The binder covered one flank of a bacterial acylphosphatase: an exposed edge strand and the largely hydrophobic groove between that strand and a neighbouring helix. A strand of the 75-residue minibinder paired with the edge, and its third helix lay along the groove. All structures and outcomes here were computed by a structure prediction model, and none was tested experimentally.

Target sequence: MNVDAFEVRVRGRVHGVCFRASTRRAAPELGLVGWVRDEADGSVAMHVHGPPGALEQFQAWTHRGPPGARVDTVEVASVAVESRLETFEVRR

Starting binder: QIENPDTVTFRNMAEFKAYIREMKRFAREHGDDELARRLEEFERQVPDDDADFLGEVLAFAPLFVRFRRFVRRLQ

Backbone model:
Amino acid sequence: MNVDAFEVRVRGRVHGVCFRASTRRAAPELGLVGWVRDEADGSVAMHVHGPPGALEQFQAWTHRGPPGARVDTVEVASVAVESRLETFEVRR
Amino acid sequence: QIENPDTVTFRNMAEFKAYIREMKRFAREHGDDELARRLEEFERQVPDDDADFLGEVLAFAPLFVRFRRFVRRLQ
Repeated sequence: MNVDAFEVRVRGRVHGVCFRASTRRAAPELGLVGWVRDEADGSVAMHVHGPPGALEQFQAWTHRGPPGARVDTVEVASVAVESRLETFEVRR
Repeated sequence: QIENPDTVTFRNMAEFKAYIREMKRFAREHGDDELARRLEEFERQVPDDDADFLGEVLAFAPLFVRFRRFVRRLQ
């Protein structure tokens, strides 16, 4: 089975930005798993995977941090699945 | 290159929307009207300002994965 995953890395003044894996009308029961994490270099990274059909229904949204948060770049990558993930979690 | 890498970076909503338009054009040109329709629907929902730039890119990511699958099937 072809399992699809993506990673997103956000750079800028972004510590404190909380990610929730949703688009405007979140549907988390689709078996999507992954994580979101603040990185030591100041970026925020996110990894999401699940069956191809579930990914197509995936919607995401963000919870913005305090005033003054600034997003300079967003990188999206189609990546190999990180095995052994069982839930979607905030790390660290 | 015709077969782009699996990674793309955006600096603002304008770059993001321009990339979606290129994906749409590519999908139509190569006969995947269903993918082109999904990209157009997403594009219509994307606001013009940068207020929720990150949120829109996150919502886009599954379509990017779908698009990469299509491109790989073209060789």

Substitutions always refer to the binder. Each trial was built on the running best, initially the starting binder, and compared with it.

Trial 1 made R11E+G55S+F64W. Loop residue R11 grazed target D72 and T73, while in the third helix G55 grazed target T62 and F64 rested on target V76, A77 and S78. The variant's predicted affinity came out far behind the running best. No reliable binding pose emerged. Either enlarged helix residue might have crowded the interface, but the charge reversal could also have mattered.

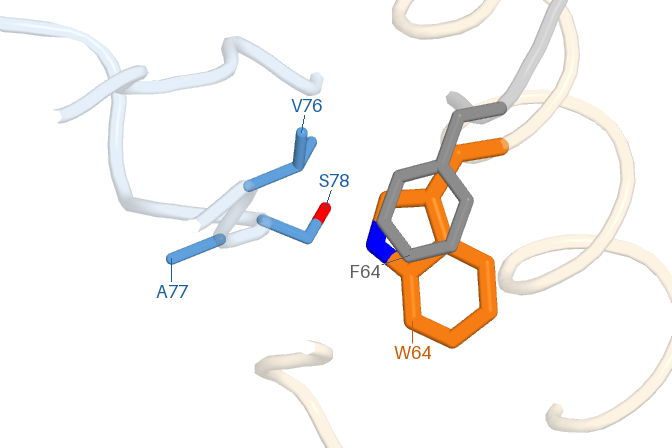
F64W beside target V76, A77 and S78, with the old side chain gray, the new one orange and target residues blue. Each close-up shows one of several predicted models, with close polar atoms joined by dashes; the discussion ignores those that don't recur across predictions.

Trial 2 made D6L+P62Y+F64Q. D6, just before the binder's strand, shared a backbone hydrogen bond with target S78. P62, in the third helix, lay against target F6 and L55, and F64 covered the edge strand. With these substitutions, predicted binding went sharply down. The model could not place the binder with confidence, perhaps because tyrosine was too large and glutamine too polar for these hydrophobic seats.

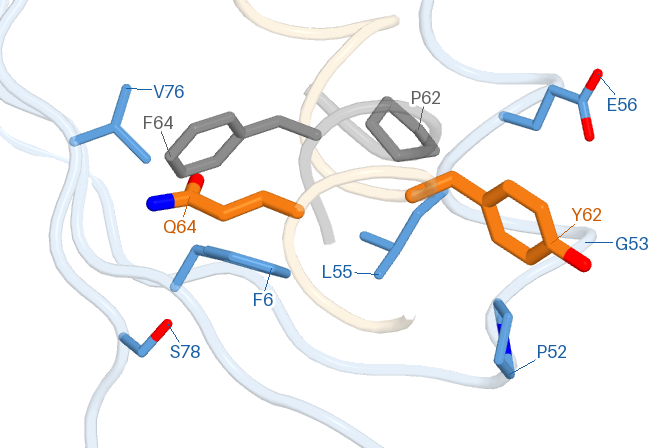
P62Y and F64Q with target F6, L55, V76 and S78.

Trial 3 made D6S+A51L+F64R. D6 and F64 held the end of the target's edge strand, while loop residue A51 had no lasting contact. The prediction placed this variant far below the running best. Its pose was uncertain. Arginine would have put a charge against target V76 and A77, a plausible cost that was not isolated.

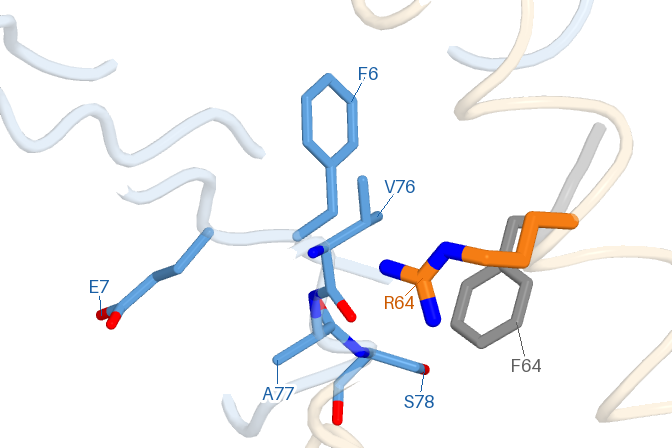
F64R, laid onto the earlier design's pose, with target V76, A77 and S78.

Trial 4 made D6L+R66K, changing the backbone partner of target S78 and a third-helix arginine with no regular contact. The predicted change in binding was a decrease. Again no dependable pose appeared. As R66K was conservative, suspicion fell on D6L: a short polar side chain may have helped shape the loop even though the contact ran through the backbone.

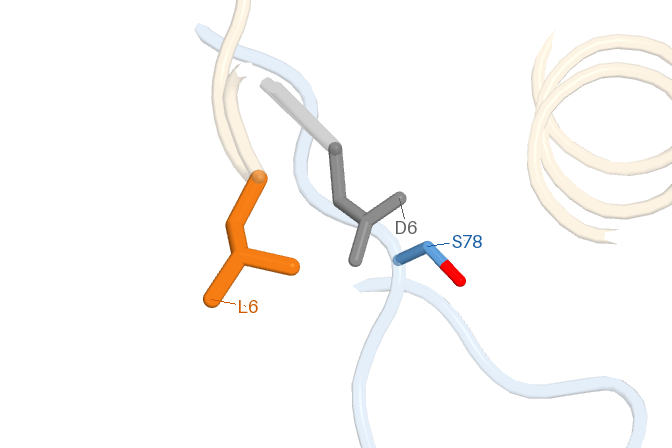
D6L beside target S78.

Trial 5 made L54R+L58M in the third helix. L54 nestled among target V10, F19, V71 and V74, and L58 touched target V8 and T62. The binder's engagement with the target was predicted to be severely impaired. No convincing complex formed. Burying arginine in a hydrophobic pocket was the likeliest cause, methionine being a much milder replacement for leucine.

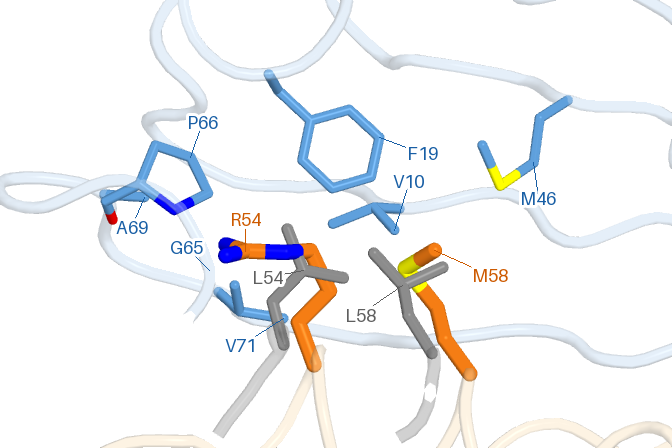
L54R and L58M with target V10, F19, M46 and V71.

Trial 6 made D6Y+P47D+F64W. D6 bonded to target S78, F64 lay over target V76 to S78, and loop residue P47 made no consistent contact. Once these were replaced, the modelled interaction was weakened. The pose was unresolved, and because positions 6 and 64 had changed together, neither bulky aromatic could be blamed alone.

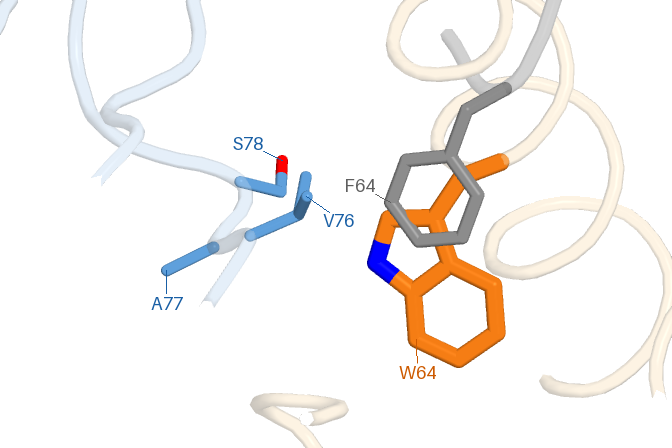
F64W with target V76, A77 and S78.

Trial 7 made V65L+R72E, late in the third helix. V65 touched target D4 and F6, while R72 had no stable partner. Predicted affinity came out behind the running best. L65 reached target A5 and S78 as well, but binder P62 traded target F6 for E56. The longer side chain may have nudged the helix aside, and E72, though contacting nothing, added negative charge near the acidic target D4.

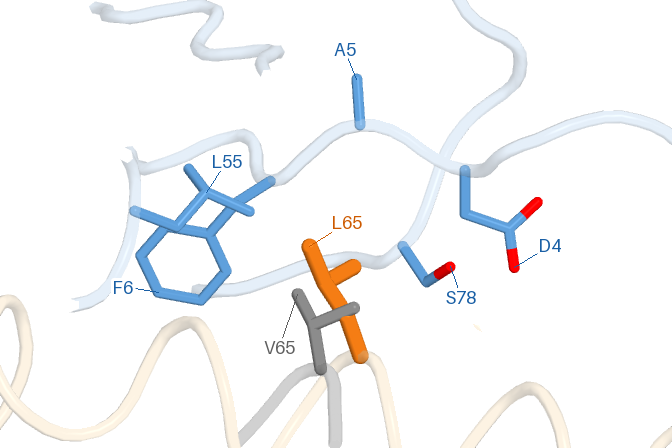
V65L with target D4, A5, F6 and S78.

Trial 8 made V65Q+R69K. V65 sat on target D4 and F6, and R69, a helical turn later, formed a salt bridge with target D4. Predicted binding dropped steeply. The binder found no trustworthy pose. Glutamine probably suited the F6 ring poorly, and lysine kept the charge but lacked arginine's reach and paired hydrogen bonds.

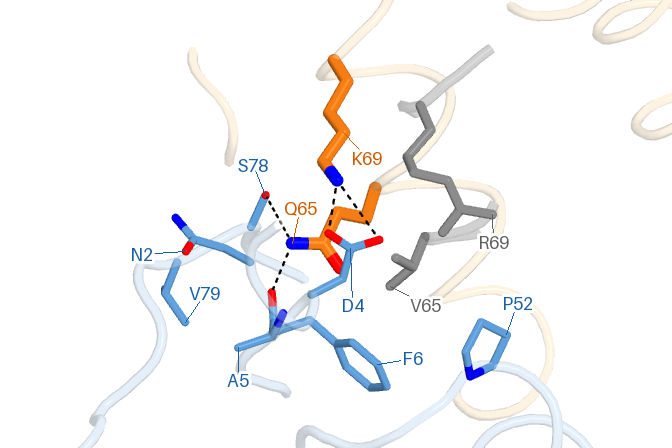
V65Q and R69K with target D4, F6 and S78.

Trial 9 made D6N+E56F. D6 had its backbone bond to target S78, and E56, in the third helix, had no persistent contact. The model placed the variant above the running best, and both substitutions were carried forward. N6 kept the bond and F56 found no steady partner, so the contacts did not explain the gain. Asparagine may have preserved an aspartate-like loop shape that leucine, serine and tyrosine could not.

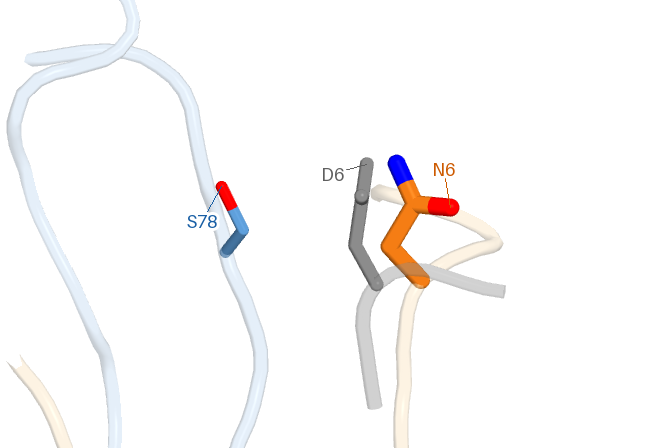
D6N beside target S78.

Trial 10 made A51G+D52N+A59G. In the loop before the third helix, A51 had no fixed contact and D52 now leaned on target R64; within the helix, A59 touched target Q59. The predicted change in binding was an increase, and all three were kept. N52 hydrogen-bonded to the backbone of target T62 and H63, and the G59 backbone bonded to target Q59 and T62. Binder G55 gained a bond to target T62, and binder F42 and Q45 reached target H63, although binder R38 lost its salt bridge to target E56. Glycine probably let the two helices approach more closely, while asparagine offered a donor that aspartate lacked.

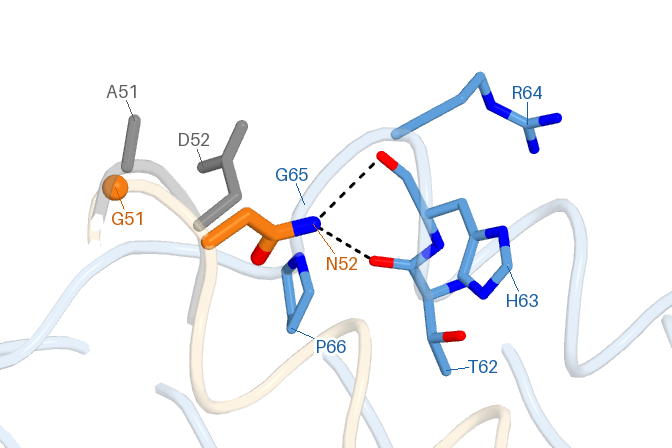
D52N and A51G with target T62, H63 and R64.

Trial 11 made N52Y+F56D. N52 held the backbone of target T62 and H63, and F56 by now rested on target H63. Engagement was predicted to be greatly impaired. Y52 merely brushed target A69, D56 had no steady contact, and binder L54 and L58 lost target V74 and V8, respectively. Losing both holds on the end of the target helix apparently let the binder shift.

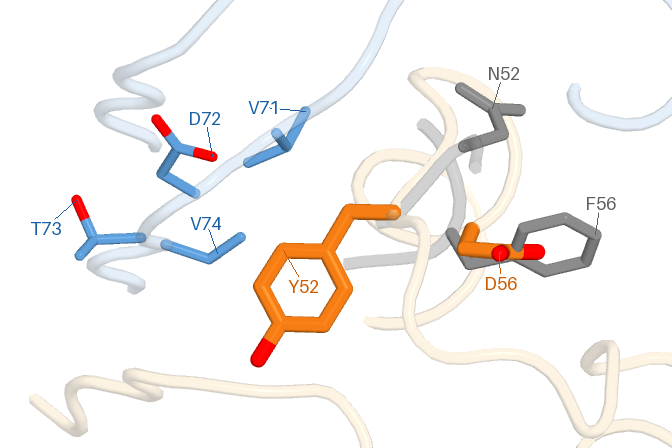
N52Y and F56D, with the old binder laid onto the new pose, near target V71 to V74.

Trial 12 made L54A+F70L. L54 filled the pocket of target V10, F19, V71 and V74, whereas F70, far along the same helix, had no sustained contact. With the pair in place, the computed interaction was weakened. A54 touched only target V71, and binder L58 lost target F19. Alanine probably left the pocket underfilled.

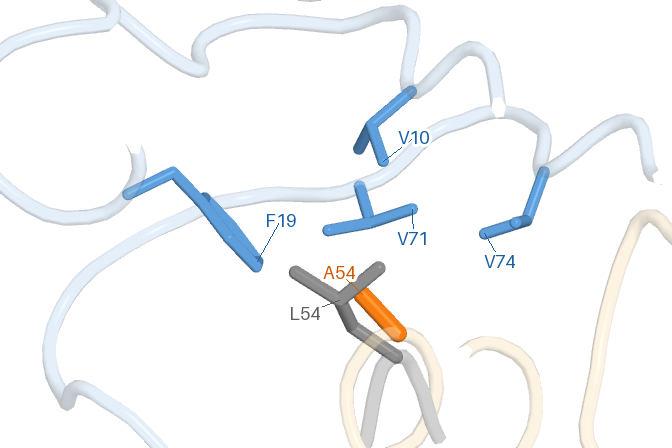
L54A with target V10, F19, V71 and V74.

Trial 13 made L35T+N52D+L54A. L35, in the second helix, had no regular contact, N52 bonded to target T62 and H63, and L54 occupied its pocket. The variant's predicted affinity fell behind the running best. D52 returned to target R64 without those bonds, and A54 reached only target V10 and V71. The loss of both a donor and hydrophobic bulk offered a likely explanation.

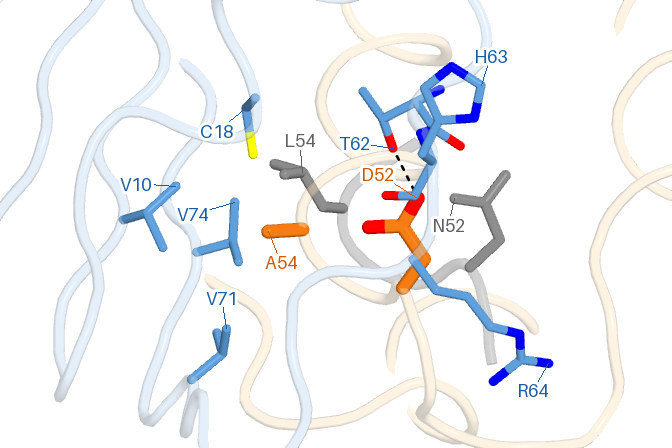
L54A and N52D with target V10, T62, H63, R64 and V71.

Trial 14 made P5S+F42L. P5, in the N-terminal loop, had no lasting contact, and F42, in the second helix, pressed on target Q59 and H63. Predicted binding went up, and this became the running best. S5 gained no partner, L42 only skimmed the same two residues, and binder Q45 lost its bond to target H63. The contacts did not account for the improvement.

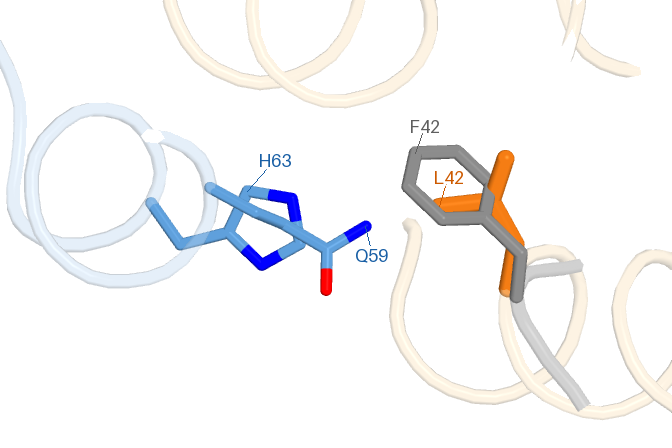
F42L with target Q59 and H63.

Trial 15 made L42V+F56Q+R72Y. L42 skimmed target Q59 and H63, F56 lay on target H63, and R72 now formed a salt bridge with target D4. The prediction put the variant below the running best. V42 and Y72 had no consistent contacts, Q56 hardly reached target H63, and binder G59 lost its bond to target Q59. The helix had probably loosened at both ends.

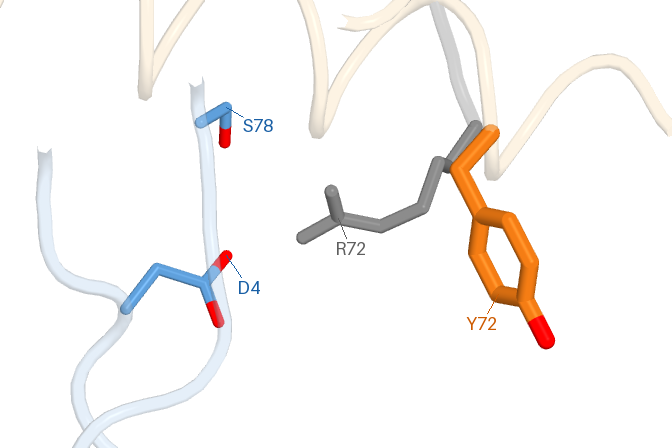
R72Y with target D4 and S78.

Trial 16 made G55N+R68N in the third helix. The G55 backbone bonded to target T62, and R68 rested on target S78. The predicted change in binding was a large decrease. Both contacts survived, and N55 added bonds to the backbone of target T62, G65 and P66. However, binder N52 lost both its bonds and G59 lost the one to target Q59. A side chain at 55 seemed to displace an existing network, so its new bonds came at a price.

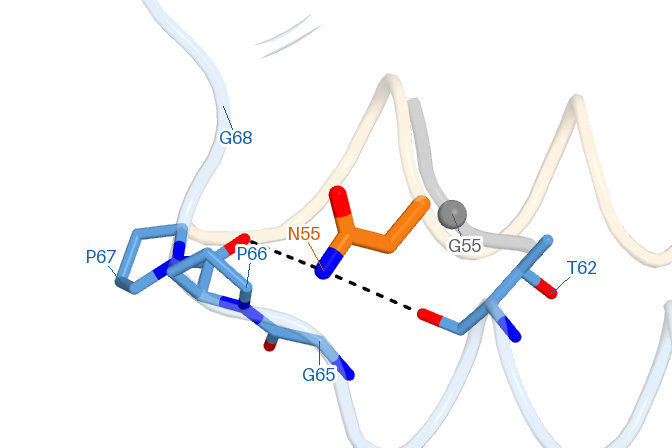
G55N with target T62, G65 and P66.

Trial 17 made F56D+R72K. F56 covered target H63, and R72 paired with target D4. Engagement was expected to be badly impaired. D56 scarcely met target H63, K72 did not sustain the salt bridge, and binder N52 lost its bonds although it was unchanged. The aromatic ring may have been steadying that neighbouring network.

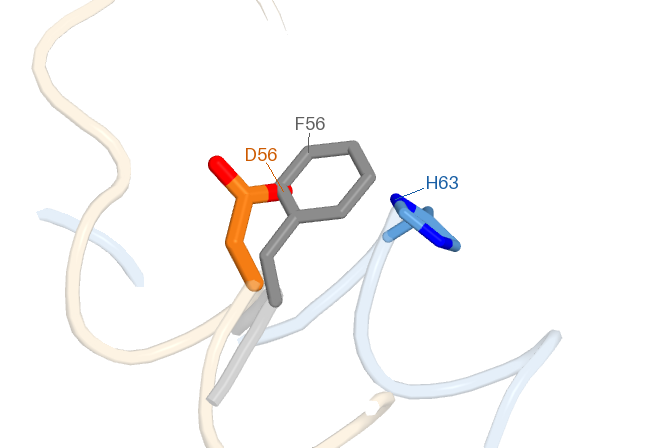
F56D beside target H63.

Trial 18 made A61F+F64M in the third helix. A61 touched target F6, and F64 covered target V76, A77 and S78. Once both were replaced, the modelled interaction was much weakened. F61 reached target F6, V8, V48 and V76, but M64 left the edge strand for target F6. Binder T9, N52 and L58 each lost a contact, suggesting that the new ring wedged the helix out of position.

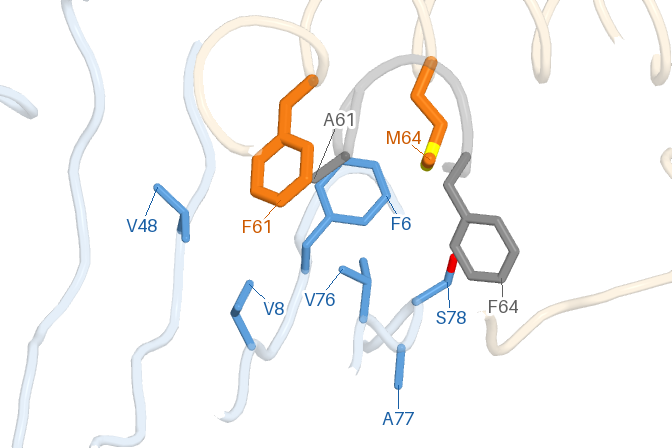
A61F and F64M with target F6, V8, V48 and V76 to S78.

The best design overall came from trial 14 and carried P5S+D6N+F42L+A51G+D52N+E56F+A59G. It was predicted to bind far better than the starting binder, with a confidently modelled interface.

Final binder: QIENSNTVTFRNMAEFKAYIREMKRFAREHGDDELARRLEELERQVPDDDGNFLGFVLGFAPLFVRFRRFVRRLQ

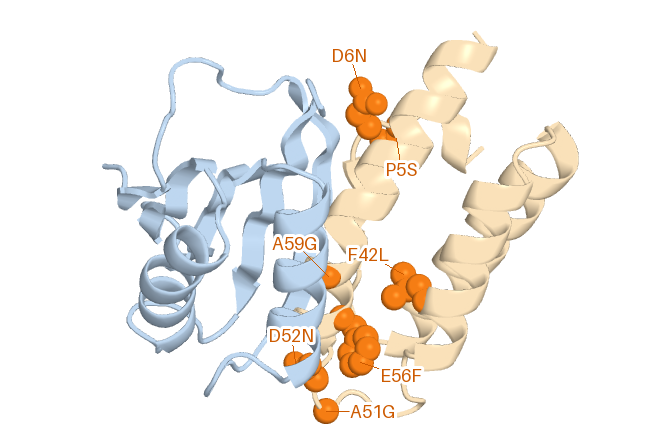
The final complex, with the target pale blue, the binder pale orange and side chains that differ from the start as orange spheres.

The predictions favored a binder that paired its backbone at positions 6, 8 and 10 with target S78, V76 and V74, with asparagine at 6, and filled the groove with well-sized hydrophobic side chains. That meant leucine at 54 and 58, phenylalanine at 64, and compact A61, P62 and V65 over target F6. Against target Q59, T62 and H63, they favored an asparagine donor at 52, glycines at 55 and 59, and an aromatic ring at 56. Arginines at 69 and 72 suited target D4.

Since substitutions always came in groups, these preferences remained inferences. The predictions argued against charge or a cavity at 54, polar residues at 56, 64 or 65, lysine in place of the bridging arginines, and added bulk at 55, 61 or 62. Extra contacts at one position were a poor bargain when they cost established ones elsewhere.